# Mutations at the interface of an antibody Fv and ribosomal protein bS6

The target was small ribosomal subunit protein bS6, from Bacillota: MRKYETLFVLKPDLEKEAIEELVGKVKAVIEAAGEIEKVDEWGKRKLAYEIDKKYQEGFYVLVDFKAENSVLDALDHLYKINEQFIRSIVIKKEK

The starting Fv, numbered sequentially along each chain, was: VH: EVQLVQSGAEVKKPGASVKVSCKASGYTDTDYSIHWVRQAPGQGLEWIGGIYLVVGLSFYRRKFQGRVTMTADTSTSTVYMELSSLRSEDTAVYYCARAEGLSADYLDYWGQGTLVTVSS VL: DVQVTQSPSSLSASVGDRVTITCRSSQSISSPYSGNGISWYLHKPGKAPQLLIYETSKLESGVPDRFSGSGSGTDFTLTISSLQPEDFATYYCQQRYNGERTFGQGTKVEIK

The predicted pose of the binder on its target:
């Protein structure tokens, strides 16, 4: 397994329970063929750039994980089909 | 080798804004974020916020939310920090610094610092 | 808000001395909201801060091996095994928690 990090941004007006559910979906996708190393909730923050001309802030979550390549495709799919993820990225770690 | 070069010293009056630049050069191909850290006279280091160049995301310490804006010009590899509604306690040396990737806990390269003086 | 407290605030030492600086955080490094460790920085007047130790105990490239870091949970230590003339400076620890970075108040190491 290789080390990765994903940063995703949720819509800023979500209730705590909805946030927990969405984070849980990301964890489940990773844990299907990987291991979570850390979940770091940054919380509600201002965006440097507008997203979809509507959002000037969002709820940021950073996840460090190890996974097989299949997890990357599954994360990409999750992020694309669910509107509550207003931005996302997955980056391979060098260390 | 990575180098961060900052704009020169500024003198401002209370209520004004200041915009400090940080130009990066000598990159590896690794994604990174740029963070701003200040030191007021006789004080320690204080983190202000950060911006991720590749994804255009920024985040700020809550105390500065509403007064700070961090932007980037990727064509010149330059990050800007603008601090508004300046007060005398904003007098400090402002540093930009780099964190590798999205999750690095440490700041490995630092700019030379920019003195901002707020005086009436 | 995370509080990060260094001890001592200052110390006087001679070349060759063993120096120990401690860093205590109000938030455990084992929390799911914490990063992967703390980092230590050296800062001299008129110069930029310099990274010494990352992820609690990893030595940054180009830093002499007389510097070492250790700790876990809320308590961390920077050790300089044999102080050199260039080591007289102010030292800072830093923790990332919930996306925010917090520095300790600093420890000034002065020549005796």

All structures and outcomes here came from computational prediction, and none was measured.

## CDR-H1, CDR-L1 and CDR-H2

The first design combined VH D31L with VL S31Q. In the starting Fv, the initial reference, VH Asp31 lay against target Ile91, and VL Ser31 grazed target Lys38. The pair was expected to leave affinity about the same and was not kept. VH Leu31 reached both Ile89 and Ile91 of the target, while VL Gln31 had no lasting partner. Losses elsewhere, including a hydrogen bond from the VL Gly99 backbone to target Asp40, may have offset the added hydrophobic contact.

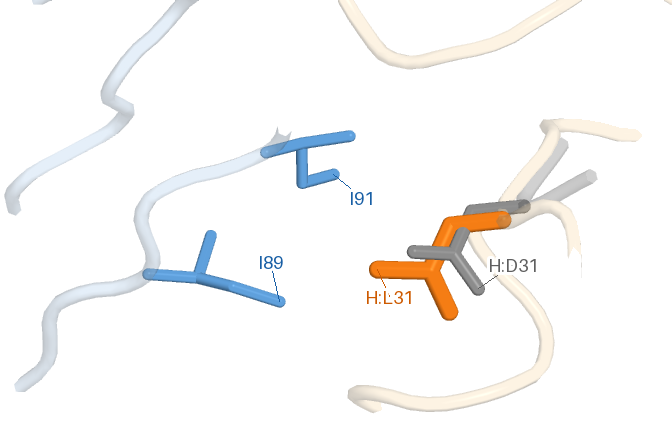
VH D31L beside target Ile89 and Ile91, with the old side chain in gray, the new one in orange and target residues in blue. These views use one predicted model apiece and draw its polar contacts as dashes; the description keeps to bonds found in a majority of the models.

VH G56L added a side chain where glycine had only brushed target Ala48, Tyr49 and Arg87. Predicted affinity hardly moved, so the reference stood. The leucine rested on target Tyr49, and VH Val54 met target Ile89, while VH Gln65 left target Lys46. There seemed to be room for a larger residue here, but little reward for filling it.

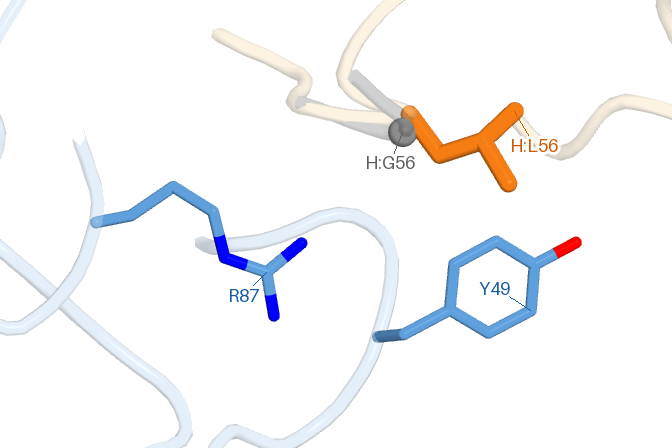
VH G56L with target Tyr49 and Arg87.

VH G56D and VH L57E placed two acids in CDR-H2, replacing that same glycine and a leucine that lay against target Tyr60 and Arg87. No real change in affinity was expected, and neither mutation was retained. VH Glu57 formed a hydrogen bond with target Tyr60 and a salt bridge with target Arg87, whereas VH Asp56 just grazed target Ala48. Charged groups must shed water to pair up, a cost that may have cancelled the benefit.

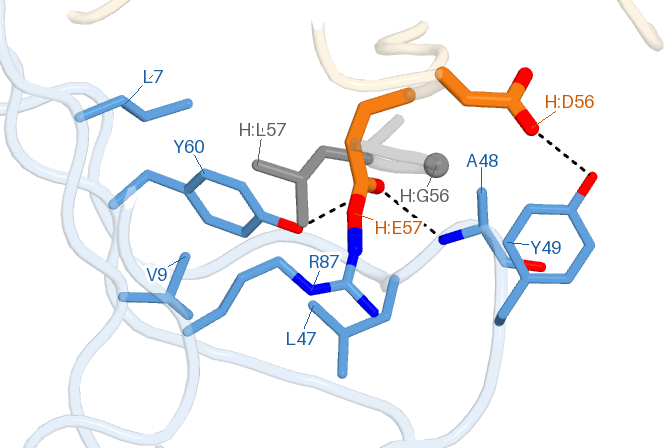
VH G56D and L57E among target Leu7, Val9, Leu47, Ala48, Tyr49, Tyr60 and Arg87.

## VH on the target's strands

VH L102K and VH S103Y altered the middle of CDR-H3. Both original residues hydrogen-bonded to target Glu5 through their backbones and touched target Leu62. The leucine also contacted target Ile91, and the serine hydroxyl bonded to target Glu5 and Asp64. This design was expected to reduce affinity greatly and was discarded. It could not be placed reliably on the target, so its contacts were unknown. A charge in a hydrophobic site or a large ring in a tight polar one could each have been responsible.

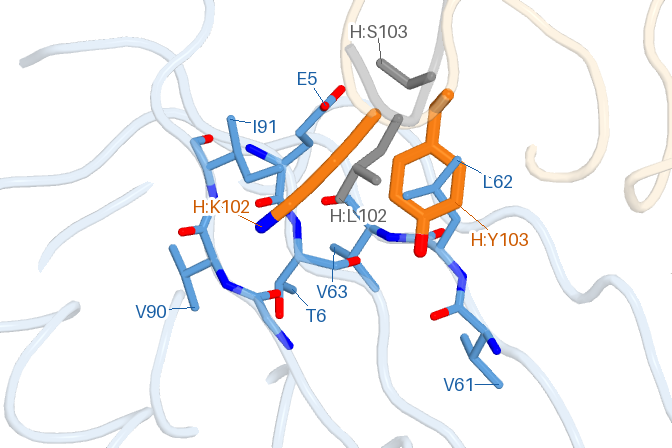
VH L102K and S103Y laid onto the reference pose, near target Glu5, Leu62, Ile89 and Ile91.

VH F59L exchanged a ring that lay on target Trp42 and Arg45 for a smaller, branched side chain. The mutation was expected to enhance affinity, and this design became the reference. VH Leu59 stayed on target Arg45, while VH Leu57 gave up target Arg87 and met Trp42. VL Tyr33 also gained contact with target Val39. The smaller residue may have let CDR-H2 settle more comfortably around the target tryptophan.

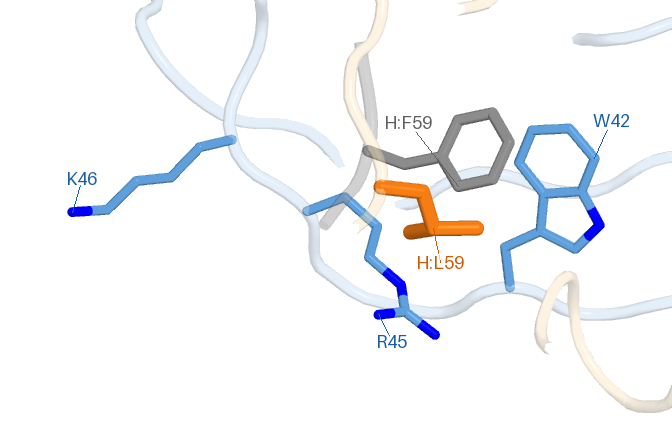
VH F59L with target Trp42, Arg45 and Lys46.

## Around target Lys38 and Asp40

In CDR-L3, VL N98G removed a side chain that touched target Glu41, at a position whose backbone hydrogen-bonded to target Asp40 and Arg45. Expected affinity was essentially unchanged, and the reference kept its asparagine. Glycine lost the contact with target Glu41 but preserved the backbone bonds, suggesting that the main chain did the useful work here.

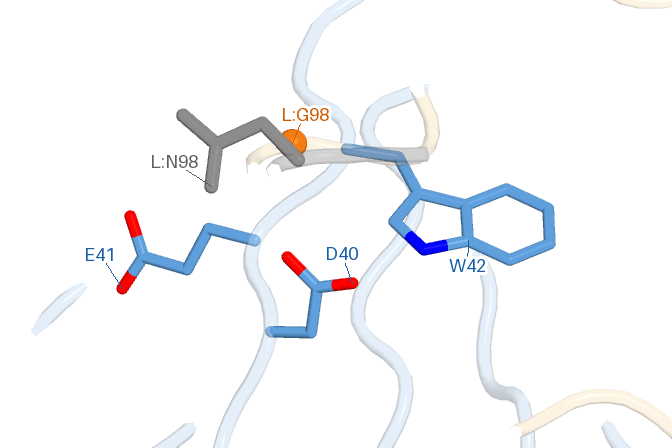
VL N98G with target Asp40, Glu41 and Trp42.

VL S34Y enlarged a CDR-L1 serine that, in this reference, skimmed target Glu37 and Val39. It was predicted to be neutral for affinity and was not adopted. The tyrosine made only glancing contact with target Glu37, Lys38 and Val39, and neighbouring VL Tyr33 came off target Val39. The new ring apparently found no pocket to occupy.

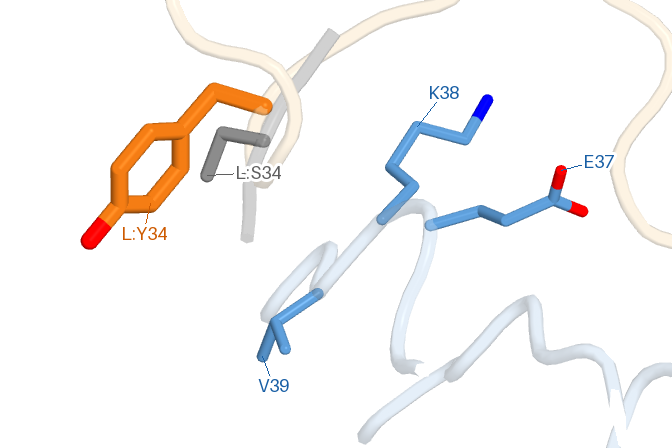
VL S34Y alongside target Glu37, Lys38 and Val39.

VH D105Y replaced a CDR-H3 aspartate that formed a salt bridge with target Lys38. The change was expected to reduce affinity, so the aspartate stayed. The tyrosine still leaned on the lysine, and VH Glu100 gained hydrogen bonds to the backbone of target Glu94 and Lys95. These contacts probably could not make up for the lost charge pairing.

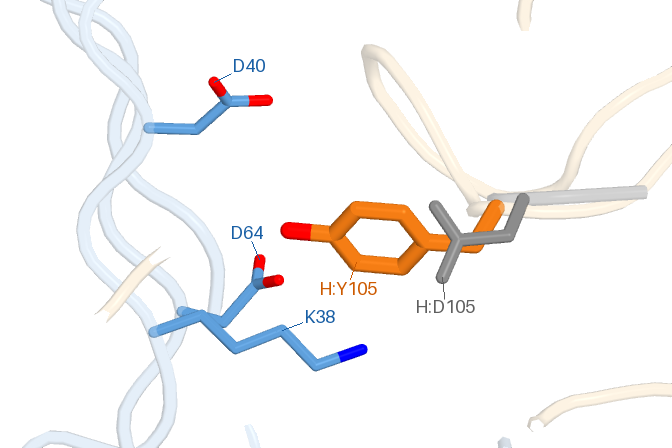
VH D105Y with target Lys38, Asp40 and Asp64.

## The target's two ends and its Glu50 loop

VH G101K put a long, positive side chain where glycine had lightly touched target Glu5. Affinity was expected to remain similar, and the reference was unchanged. The lysine lay along target Lys93 and made no salt bridge with Glu5. Any benefit from that contact may have been balanced by repulsion between the lysines.

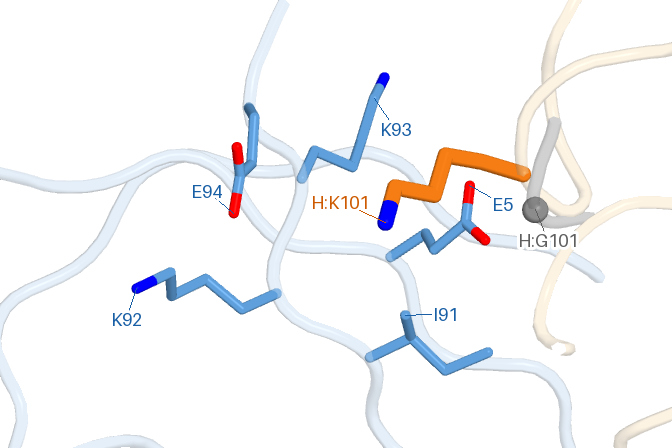
VH G101K with target Glu5, Ile91, Lys92, Lys93 and Glu94.

The next design joined VH Y52R to VL N98G. VH Tyr52 had rested on target Trp42, while VL Asn98 touched target Glu41 and bonded through its backbone to target Asp40 and Arg45. Together the mutations were expected to enhance affinity, and both entered the reference. VL Gly98 kept the backbone bonds, and VH Arg52 lay against target Ile91.

CDR-H2 also rearranged its contacts. VH Val55 left target Leu7 for Tyr49 and formed main-chain hydrogen bonds with the backbone of target Glu50 and Ile51, while VH Leu57 released target Trp42 and Tyr60. Because VL N98G alone had been neutral, VH Y52R was the likelier cause, perhaps by favoring this backbone pairing, although the mutations could have cooperated.

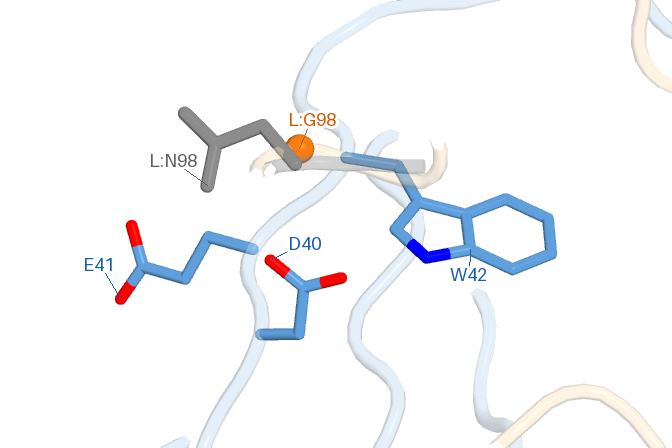
VL N98G, one of this design's mutations, near target Asp40, Glu41 and Trp42.

In CDR-L2, VL E55W substituted a large aromatic residue for a glutamate paired with target Lys3. A reduction in affinity was expected, and the mutation was dropped. The tryptophan only skimmed target Lys3 and Lys95, and VL Tyr54 lost its contact with target Lys95. As at VH position 105, a ring seemed a poor substitute for a salt bridge to a lysine.

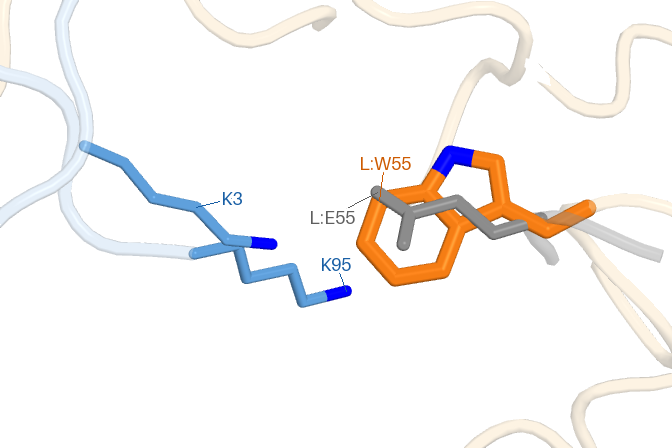
VL E55W with target Lys3 and Lys95.

VH V55I and VH E100V were tried together. VH Val55 sat against target Tyr49 and Ile51 and paired with the backbone of the Glu50 loop. VH Glu100 contacted target Lys93 and Glu94 and hydrogen-bonded to the backbone of target Glu94 and Lys95. The combination was expected to reduce affinity sharply and was set aside. No dependable model of the complex emerged. Valine could not reproduce the glutamate's side-chain hydrogen bonds, and isoleucine might have crowded the loop, but their effects could not be separated.

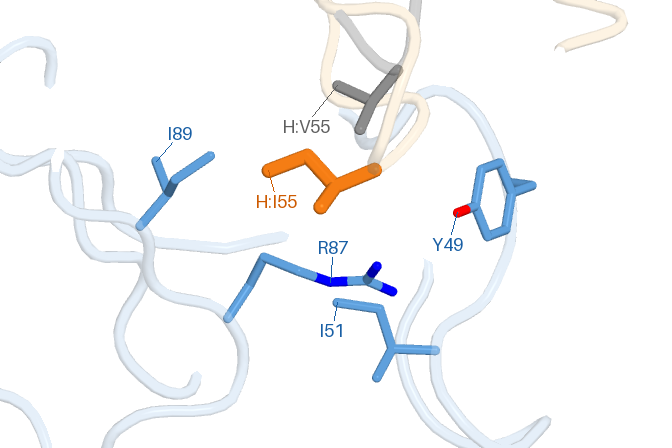
VH V55I with target Tyr49, Ile51, Arg87 and Ile89.

VL E60D shortened an acid that formed a salt bridge with target Lys95, and the accompanying VL G98R replaced the glycine bonded to target Asp40 and Arg45. Expected affinity fell steeply, so neither was carried forward. VL Asp60 had no stable partner on the target. VL Arg98 leaned on target Trp42 and kept its backbone bond to Arg45 but lost the one to Asp40. VH Val55 also lost its pairing with the target's Glu50 loop. The shorter acid, the bulky arginine or both may have shifted the Fv.

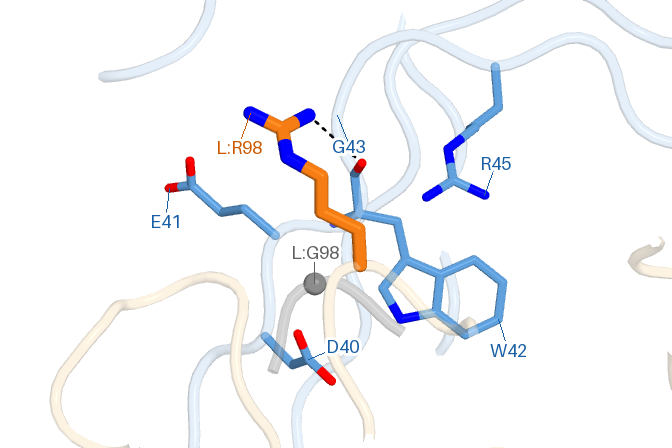
VL G98R with target Asp40, Glu41, Trp42, Gly43 and Arg45.

## The loops around target Ile91 and Trp42, and their neighbours

VH D31N removed the charge from the aspartate lying on target Ile91 while preserving its size. This was expected to enhance affinity, and the design became the reference. VH Asn31 itself only grazed target Ile91. VH Val54 took up that contact, VH Arg52 moved from target Ile91 to Trp42, and VH Leu57 returned to Trp42, although CDR-H3 lost some contact with target Trp42 and Glu5. The gain may have come from this repacking. Charge removal alone was a doubtful explanation, since VH D31L had brought no gain in its earlier, different setting.

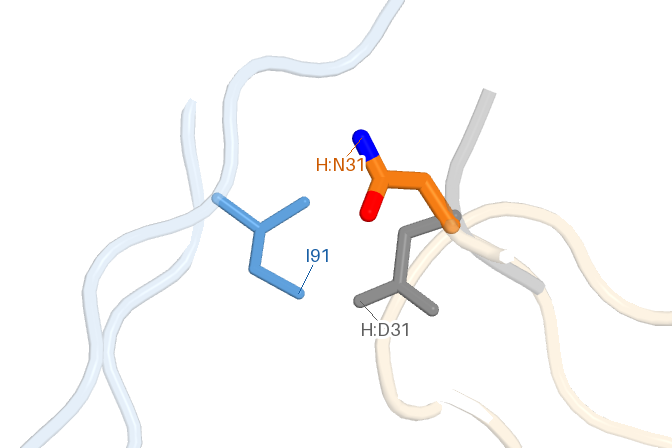
VH D31N beside target Ile91.

VH A104G deleted a methyl group from a CDR-H3 residue that had no persistent contact with the target. The mutation was expected to reduce affinity, and alanine was retained. Glycine made no contact either. VH Val54 left target Ile91, while VL Tyr33 gained contacts with target Lys27, Glu31 and Lys38. These changes did not clearly explain the result, though glycine may have made CDR-H3 too flexible.

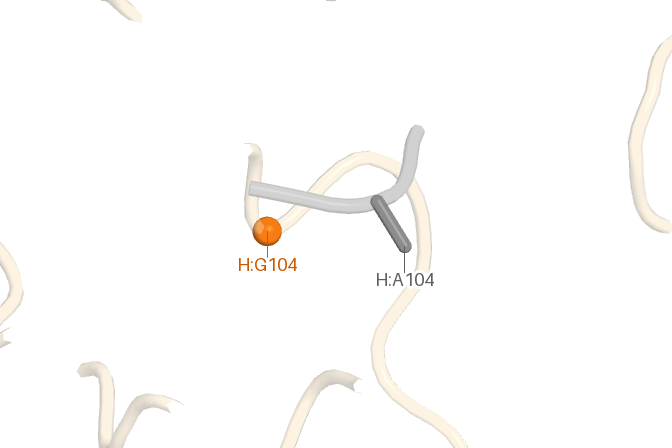
VH A104G, with no target residue near enough to be drawn.

VH R52H put a shorter, mostly neutral side chain in place of the arginine resting on target Trp42. Predicted affinity was reduced, and the reference held. Histidine merely brushed target Ile91, VH Val54 came off that same residue, and VH Val55 lost its backbone bonds to target Glu50 and Ile51. That pairing had been absent with tyrosine too, supporting the inference that arginine helped position CDR-H2.

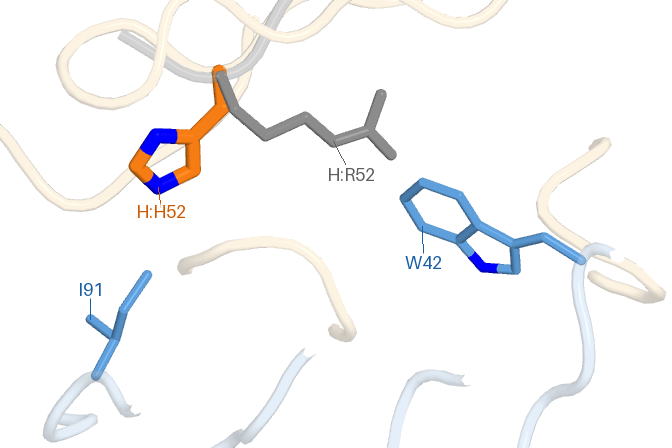
VH R52H with target Trp42 and Ile91.

VL R101F changed a CDR-L3 arginine that did not consistently touch the target. It was expected to reduce affinity by a wide margin and was rejected. The phenylalanine also stayed clear of the target. Yet VH Val55 lost its backbone pairing and VH Glu100 its bond to target Glu94, even as VH Ser103 regained contacts with target Glu5 and Leu62. The effect was presumably indirect, perhaps through the way VL supported the VH loops.

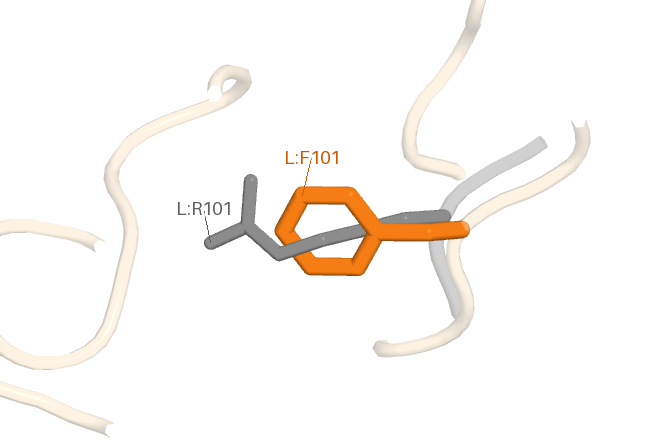
VL R101F, with no target residue within drawing distance.

VH V55I was also paired with VH L59F. VH Val55 held target Tyr49 and the Glu50 loop, and VH Leu59 nestled against target Trp42, Arg45 and Leu47. A large reduction in affinity was expected, and the reference remained. VH Ile55 made only faint contacts, without the backbone bonds, and VH Phe59 had no stable partner. VH Arg52 left target Trp42 for Ile91 and a salt bridge with Glu5. The added bulk probably displaced CDR-H2. Both designs containing VH V55I fared badly, but it was never tested alone, and this one also reversed a favorable mutation.

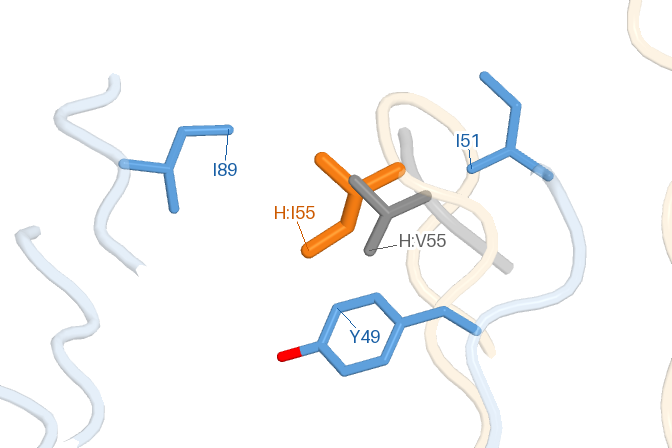
VH V55I with target Tyr49, Ile51 and Ile89.

## The whole interface

The best design carried VH D31N, Y52R and F59L with VL N98G, and was expected to enhance affinity greatly over the starting Fv. Its interface was modelled with confidence, and its sequence was: VH: EVQLVQSGAEVKKPGASVKVSCKASGYTDTNYSIHWVRQAPGQGLEWIGGIRLVVGLSLYRRKFQGRVTMTADTSTSTVYMELSSLRSEDTAVYYCARAEGLSADYLDYWGQGTLVTVSS VL: DVQVTQSPSSLSASVGDRVTITCRSSQSISSPYSGNGISWYLHKPGKAPQLLIYETSKLESGVPDRFSGSGSGTDFTLTISSLQPEDFATYYCQQRYGGERTFGQGTKVEIK

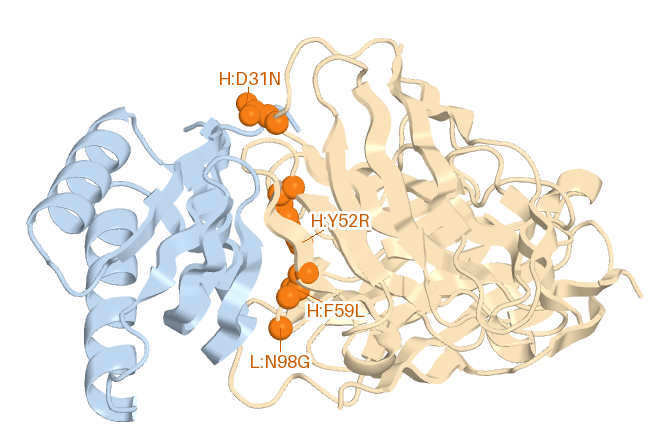
The final complex, with the target in pale blue, the Fv in pale orange and side chains that differ from the start as orange spheres.

The predictions favored compact hydrophobic residues on the target's strands. VH Leu57 and Leu59 covered target Trp42 and Leu47, VH Val54 met target Ile89 and Ile91, and VH Leu102 lay among target Leu7, Leu62, Ile89 and Ile91. Arginine was preferred at VH position 52, against target Trp42, and asparagine at VH position 31.

They also favored preserving backbone hydrogen bonds: VH Val55 and Gly56 with the target's Glu50 loop, VH Leu102 and Ser103 with target Glu5, and VL Gly98 and Gly99 with target Asp40. Acids suited the target's lysines, with VH Asp105 at Lys38, VL Glu55 at Lys3, VL Glu60 at Lys95 and VH Glu100 along the C-terminal tail.

The predictions argued against trading salt bridges for aromatic rings, and against treating VH Ala104 or VL Arg101 as dispensable because they lacked target contacts. Larger residues at VH positions 56 and 101 or VL position 34 were tolerated without gain. On the less certain evidence of paired mutations, the changes to avoid also included a charge at VH position 102 and extra bulk at VH positions 55 and 103 or VL position 98.